# Fitting a minibinder to a bacterial GIY-YIG domain protein

The surface covered by this 90-residue minibinder spans helices, strands and loops of its target, a bacterial GIY-YIG domain-containing protein. The helices present arginines and lysines interspersed with glutamates, while the strands and loops contribute a mixture of nonpolar and polar side chains.

Target sequence: MEMTANNWEVYIIQTRSGKLYTGITKDIERRFKEHREQGKGARFFKISEPEKIVFREKQLNRSEATKREISIKKMNRQQKIELIEHQTHEN

Starting binder sequence: SNFSLEEFKDVIEDAASNLEDTTGLSAYDLARGLQRASRRAGEDVSIPEAIKRVARYLKEYPSELESFLKSDGVDKEDIENILFLPKILQ

Backbone model:
Amino acid sequence: MEMTANNWEVYIIQTRSGKLYTGITKDIERRFKEHREQGKGARFFKISEPEKIVFREKQLNRSEATKREISIKKMNRQQKIELIEHQTHEN
Amino acid sequence: SNFSLEEFKDVIEDAASNLEDTTGLSAYDLARGLQRASRRAGEDVSIPEAIKRVARYLKEYPSELESFLKSDGVDKEDIENILFLPKILQ
Repeated sequence: MEMTANNWEVYIIQTRSGKLYTGITKDIERRFKEHREQGKGARFFKISEPEKIVFREKQLNRSEATKREISIKKMNRQQKIELIEHQTHEN
Repeated sequence: SNFSLEEFKDVIEDAASNLEDTTGLSAYDLARGLQRASRRAGEDVSIPEAIKRVARYLKEYPSELESFLKSDGVDKEDIENILFLPKILQ
């Protein structure tokens, strides 16, 4: 058994048309696959084809993930782009 | 002003119809929907207040709203995240 299994992440997906969509999940790989497979059938997810994950950020728990999601969803497009650009690692 | 449970279900439908910049239906989308419905009824509700009101409905009617969200085709993970909102505010 793992010592602590906290997999909550907030993420942003970029579509082929360049739109940015925010969500939270415990399993980003599964969730991204679902978005790609459900693009035609989901009542609430009518977007151009999801192309790539452009932002991901681990969270301590579901509560913190939800708060972060709300905060990011309040951002306009330029603010989201700045968030994405500042996540780049420097090594 | 307060909405009946049935009027709140209409708020959910409106929120679902206005999804922009989201990967599915979230508590924030419901808060925006409640804000819109309140404005139509003559009340200017802030987003923080709308979030509190959404949480109150979710706390008061969790089973019925879960069933409604399922029947409305909302994804299981989205439903779980929406229903968690009251715990964030407690």

All structures and binding effects described here, however reasonable they seem, are computed rather than measured. Each trial makes one substitution in the binder and compares the result with the reference, the best design up to that point. The starting binder is the first reference.

## Trial 1: Ser17→Lys

Ser17 lies in the binder's first helix and has no persistent contact with the target. With lysine in its place, the design performs about as well as the reference in silico. The longer side chain also finds no partner, which probably explains the tie. Elsewhere, binder Asp75 is no longer close to the like charge of target Glu34, to no evident benefit. Serine stays.

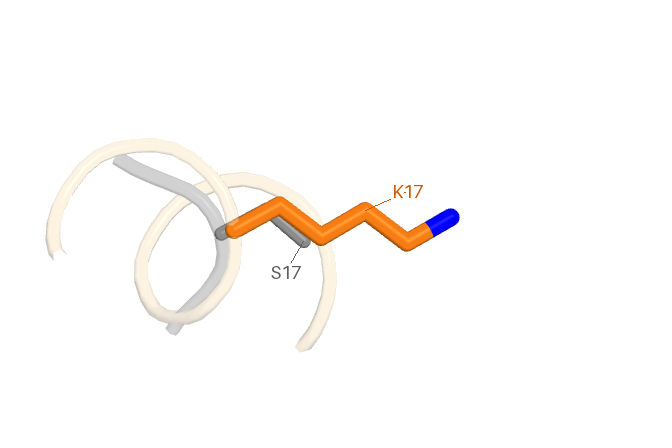
Ser17→Lys, with the old side chain in gray and the new in orange; target residues, otherwise blue, are too distant to be drawn. These views use one predicted model apiece and draw its polar contacts as dashes; only those that persist from model to model count as bonds in the text.

## Trial 2: Glu80→Tyr

Glu80, in the binder's fifth helix, only grazes target Arg62. The tyrosine variant underperforms the reference in silico and is set aside. It cannot be placed reliably on the target, so its contacts offer no explanation. A rigid ring may fit poorly here, or the negative charge near Arg62 may be missed.

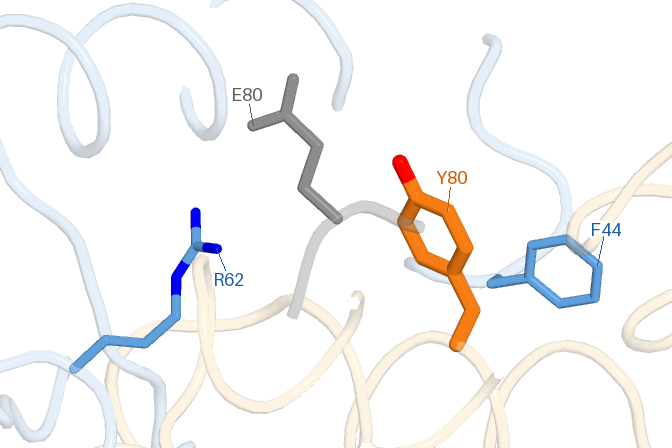
Glu80→Tyr, superimposed on the reference pose, with target Phe44 and Arg62.

## Trial 3: Asp78→Asn

Asp78, also in the fifth helix, forms a salt bridge with target Arg31. Its neutral counterpart, asparagine, leaves the computed performance essentially unchanged. Asn78 hydrogen bonds to target Tyr21 and Arg31, and these bonds plausibly make up for the lost ion pair. The reference keeps aspartate.

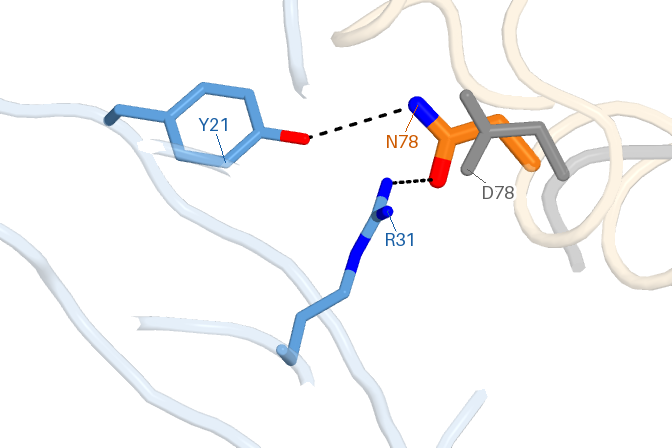
Asp78→Asn beside target Tyr21 and Arg31.

## Trial 4: Pro48→Asp

Pro48 sits in the binder's third helix, without any lasting contact across the interface. The aspartate variant outperforms the reference in silico by a wide margin and becomes the new reference.

Asp48 forms a salt bridge with target Lys74, giving a previously idle position a partner of opposite charge. This is the likeliest source of the gain, although removing proline may also change the local backbone's preferences. The gain comes even though binder Tyr28 loses contact with target Ile70, and binder Asn81 with target Trp8.

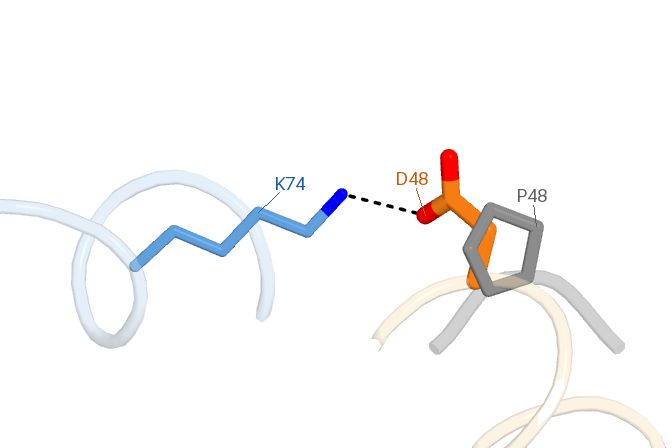
Pro48→Asp with target Lys74.

## Trial 5: Asp72→Leu

Asp72, in the binder's fourth helix, makes a backbone hydrogen bond to target Arg43. In silico, the leucine variant is level with the reference. Leu72 rests against target Phe44 instead, apparently exchanging a polar interaction for a nonpolar one of similar worth. The substitution is not carried forward.

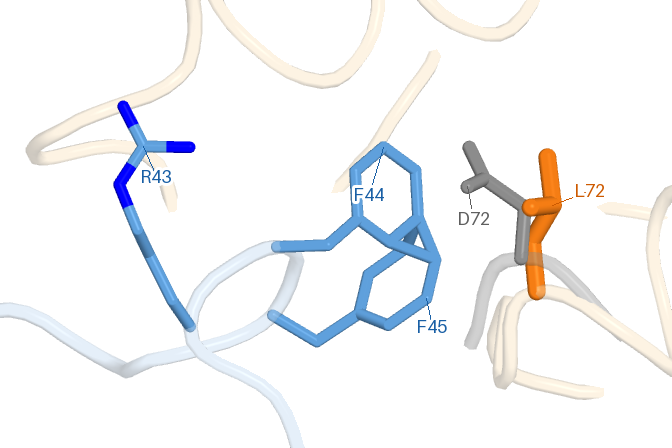
Asp72→Leu near target Arg43, Phe44 and Phe45.

## Trial 6: Ile88→Gln

Near the end of the fifth helix, Ile88 lies against Ser63, Thr66 and Lys67 of a target helix. Glutamine here underperforms in silico, so the reference stands. Gln88 touches the same residues and adds a hydrogen bond to Ser63. That bond may not repay the cost of drawing an amide out of water, particularly beside the methyl group of Thr66 and the hydrocarbon stem of Lys67.

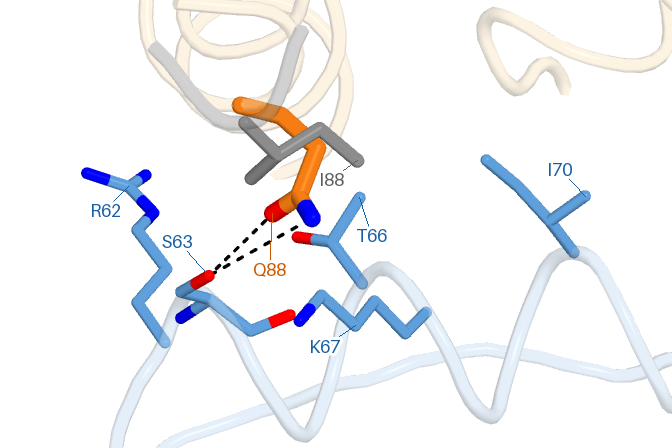
Ile88→Gln with target Arg62, Ser63, Thr66, Lys67 and Ile70.

## Trial 7: Ile88→Val

The same isoleucine, lying against target Ser63, Thr66 and Lys67, is now shortened by one carbon. The valine variant outperforms the reference in silico and replaces it, carrying Asp48 along.

Val88 keeps the same neighbors, so the contacts alone do not explain the improvement. Taken with the glutamine result, it suggests that this patch suits a compact nonpolar group, which may settle in with less crowding.

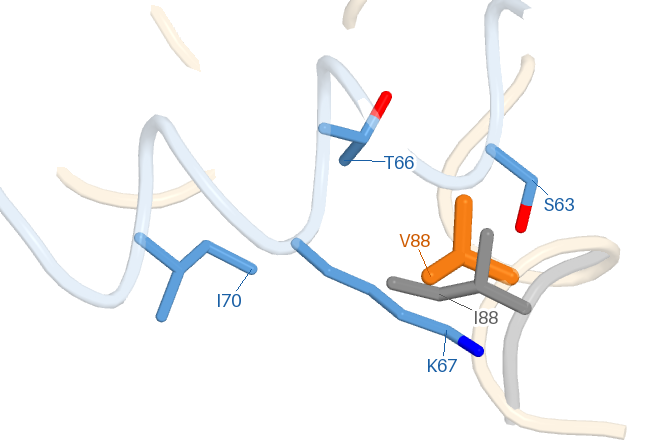
Ile88→Val with target Ser63, Thr66, Lys67 and Ile70.

## Trial 8: Asp72→Phe

In the current reference, binder Asp72 engages target Arg43 through both a backbone hydrogen bond and a salt bridge. Phenylalanine makes no appreciable difference in silico. Phe72 gives up those polar interactions and leans against Arg43. As with leucine, nonpolar contact seems to compensate without adding anything, and aspartate is retained.

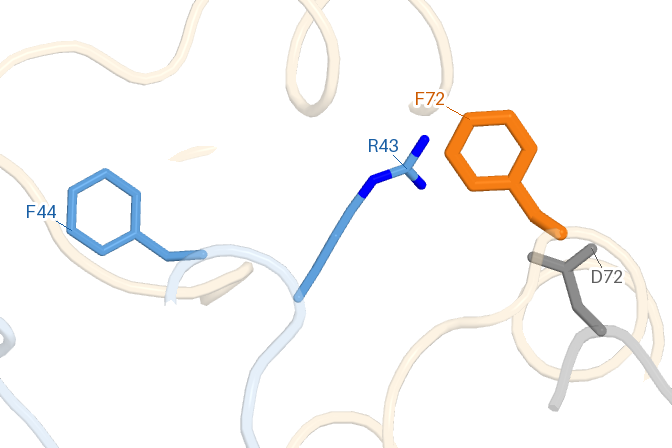
Asp72→Phe beside target Arg43 and Phe44.

## Trial 9: Glu80→Trp

Binder Glu80 now makes a backbone hydrogen bond to target Arg62. With tryptophan here, the design badly underperforms the reference in silico and is dropped. No dependable bound arrangement emerges, leaving the cause uncertain. A backbone bond does not require a particular side chain, but a bulky ring could prevent the close approach that the bond needs.

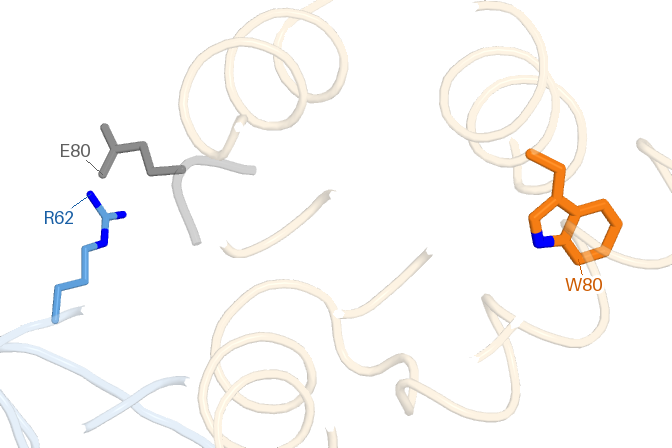
Glu80→Trp, superimposed on the reference pose, with target Arg62.

## Trial 10: Ser71→Gln

Ser71 belongs to the binder's fourth helix and does not consistently touch the target. The glutamine variant matches the reference in silico. Despite its greater reach, Gln71 gains no stable contact, so the interface probably feels little of the change. Serine remains.

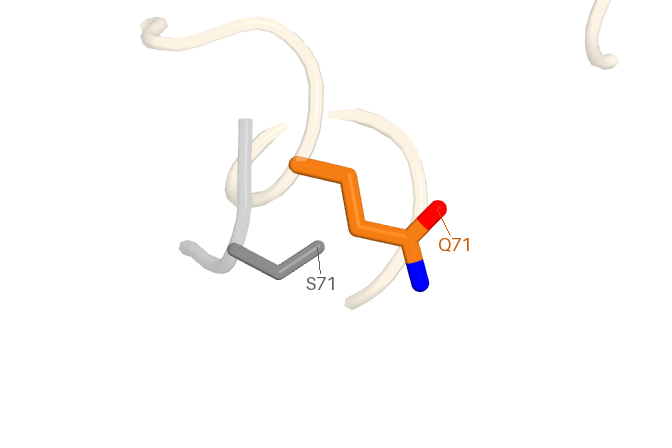
Ser71→Gln, with no target residue near enough to be shown.

## Trial 11: Glu80→Tyr

Tyrosine is tried again at position 80, this time in the binder carrying Asp48 and Val88, where Glu80 has its backbone hydrogen bond to target Arg62. The variant underperforms this reference heavily in silico, and glutamate is kept.

Once more, the binder's placement is too uncertain to interpret. Tyrosine and tryptophan both add bulk and remove a negative charge, so these trials cannot separate a steric penalty from an electrostatic one.

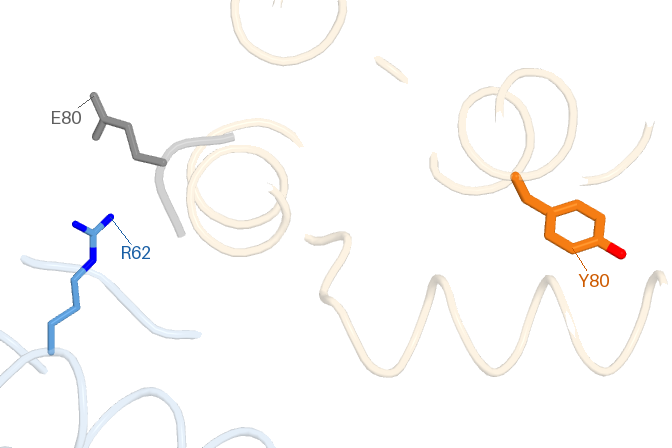
Glu80→Tyr, overlaid on the reference pose, beside target Arg62.

## Trial 12: Tyr28→Val

From the binder's second helix, Tyr28 lies against target Lys73 and Lys74. Replacing it with valine gives a design that underperforms in silico and is not kept. Val28 touches target Ile70 and Lys73 but no longer reaches Lys74. A broad aromatic ring probably covers the long lysine side chains better than a small branched group can.

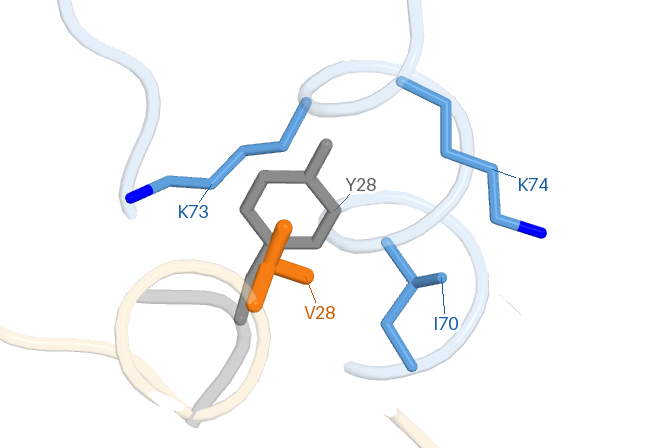
Tyr28→Val with target Ile70, Lys73 and Lys74.

## Trial 13: Ser26→Trp

Ser26, in the loop before the binder's second helix, nestles against target Lys73 and hydrogen bonds to it. In silico, the tryptophan variant underperforms by a large margin, leaving the reference unchanged.

Trp26 contacts target Glu69 and Lys73, its hydrogen bond now going to Glu69, and the binder shifts on the target. The shift suggests that the ring fits only by disturbing the rest of the interface. New local contacts need not mean a better design.

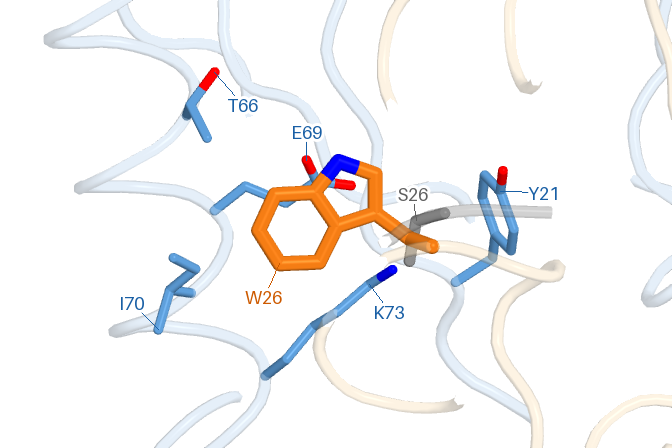
Ser26→Trp among target Tyr21, Thr66, Glu69, Ile70 and Lys73.

## Trial 14: Asp48→Gln

Binder Asp48, the salt-bridge partner of target Lys74, is exchanged for a longer, neutral amide. The variant underperforms the reference in silico, so aspartate stays. Gln48 makes only glancing contact with Lys74. Since both proline and glutamine fare worse than aspartate, the charge pair probably matters in its own right, beyond any effect of removing proline.

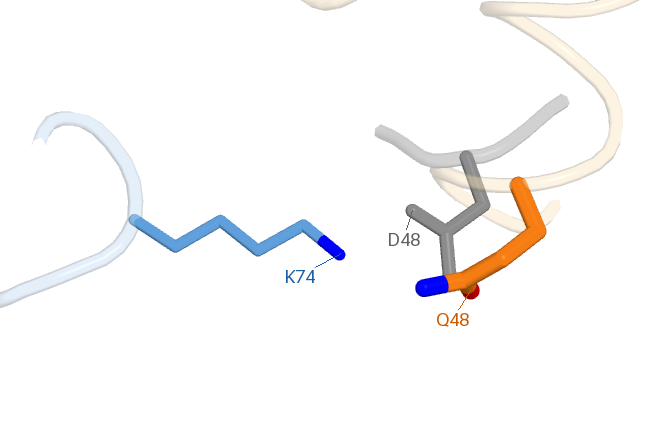
Asp48→Gln beside target Lys74.

## Trial 15: Thr23→Leu

Thr23, in the loop between the binder's first and second helices, rests on target Tyr21 in the current reference. The leucine variant outperforms that design in silico and takes over as the reference.

Leu23 keeps the Tyr21 contact and also reaches target Ile13, Thr15, His35 and Pro50. These strand, helix and loop residues offer considerable nonpolar surface, which leucine likely covers better than the shorter, polar threonine. That appears to outweigh losses at target Lys73, which gives up its hydrogen bond with binder Ser26 and its salt bridge with binder Asp29.

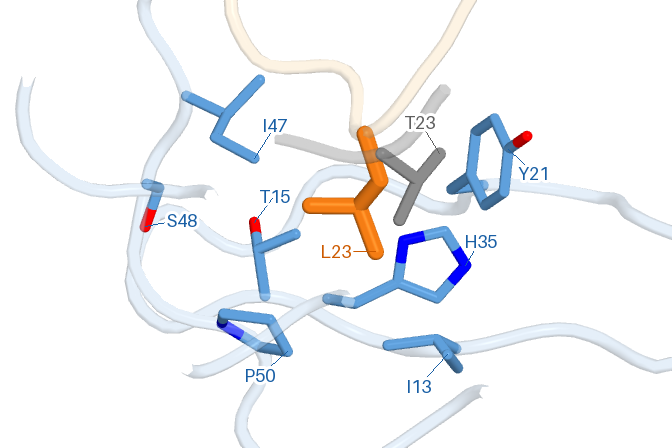
Thr23→Leu with target Ile13, Thr15, Tyr21, His35, Ile47, Ser48 and Pro50.

## Trial 16: Ser17→Lys

Binder Ser17 still lacks a regular target partner in the reference containing Leu23. Lysine again neither helps nor harms appreciably in silico. Lys17 remains unengaged, consistent with a position outside the interface, and is not adopted.

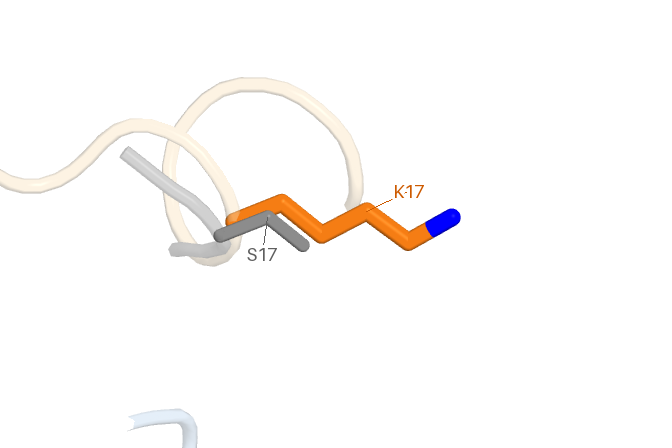
Ser17→Lys, with no target residue within drawing distance.

## Trial 17: Glu77→Trp

Glu77, in the binder's fifth helix, hydrogen bonds to target Thr25, forms a salt bridge with Arg30 and lies against Arg31. It also sits near the like charge of target Glu34. The tryptophan variant roughly ties with the reference in silico, and glutamate is retained.

Trp77 lies along Arg30 and Arg31 and hydrogen bonds to Glu34. These contacts, together with relief of the charge repulsion, may balance the loss of the salt bridge and the bond to Thr25.

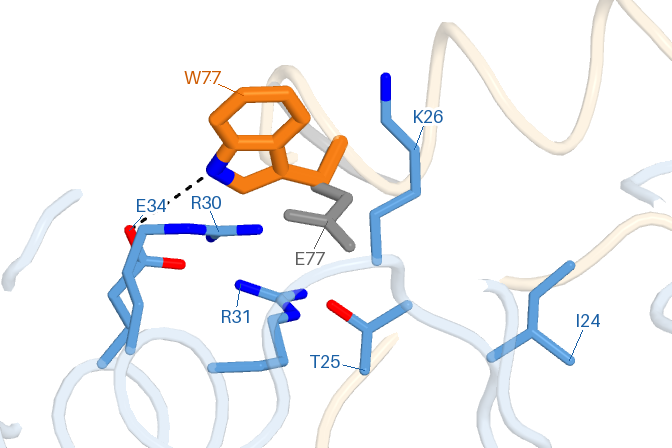
Glu77→Trp with target Ile24, Thr25, Lys26, Arg30, Arg31 and Glu34.

## The best design and what the target favors

The highest-ranked design carries Thr23→Leu + Pro48→Asp + Ile88→Val. It far outperforms the starting binder in silico, and its interface is predicted with confidence.

Final binder sequence: SNFSLEEFKDVIEDAASNLEDTLGLSAYDLARGLQRASRRAGEDVSIDEAIKRVARYLKEYPSELESFLKSDGVDKEDIENILFLPKVLQ

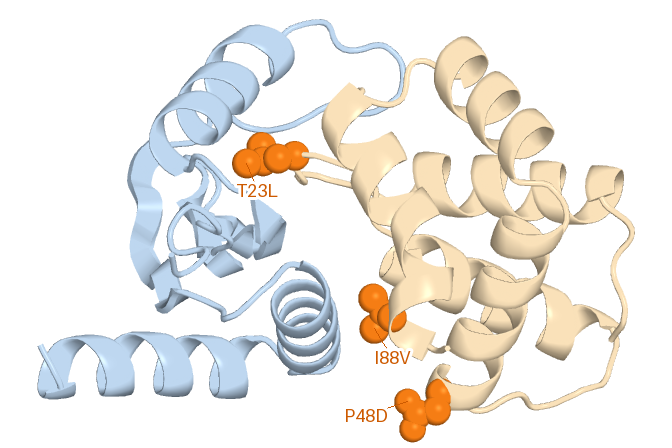
The whole final complex, with the target in pale blue, the binder in pale orange and the side chains that differ from the start as orange spheres.

The predictions favor a binder that pairs acidic groups with the target's basic residues and fits suitably sized side chains against its nonpolar surfaces. On the binder, this means aspartate at 48 opposite target Lys74, leucine at 23 against the patch around target Tyr21, and a compact valine at 88 beside target Thr66 and Lys67. Tyrosine is preferred to valine at 28, where it spans target Lys73 and Lys74.

The fifth helix and the loop before it supply much of the remaining modelled interface. Binder Asp75, Glu77 and Asp78 face target Arg30 and Arg31, while binder Glu80, Asn81 and Phe84 gather around target Arg62. Positions 75, 81 and 84 are not varied, so their preferences remain untested. Positions 72, 77 and 78 tolerate the uncharged replacements tried, each of which makes alternative contacts, whereas the substitutions at 17 and 71 offer nothing.

The predictions disfavor large aromatic residues in place of Glu80, tryptophan in place of the small Ser26, and glutamine where the target appears to prefer a negative charge, at binder position 48, or a small nonpolar group, at 88.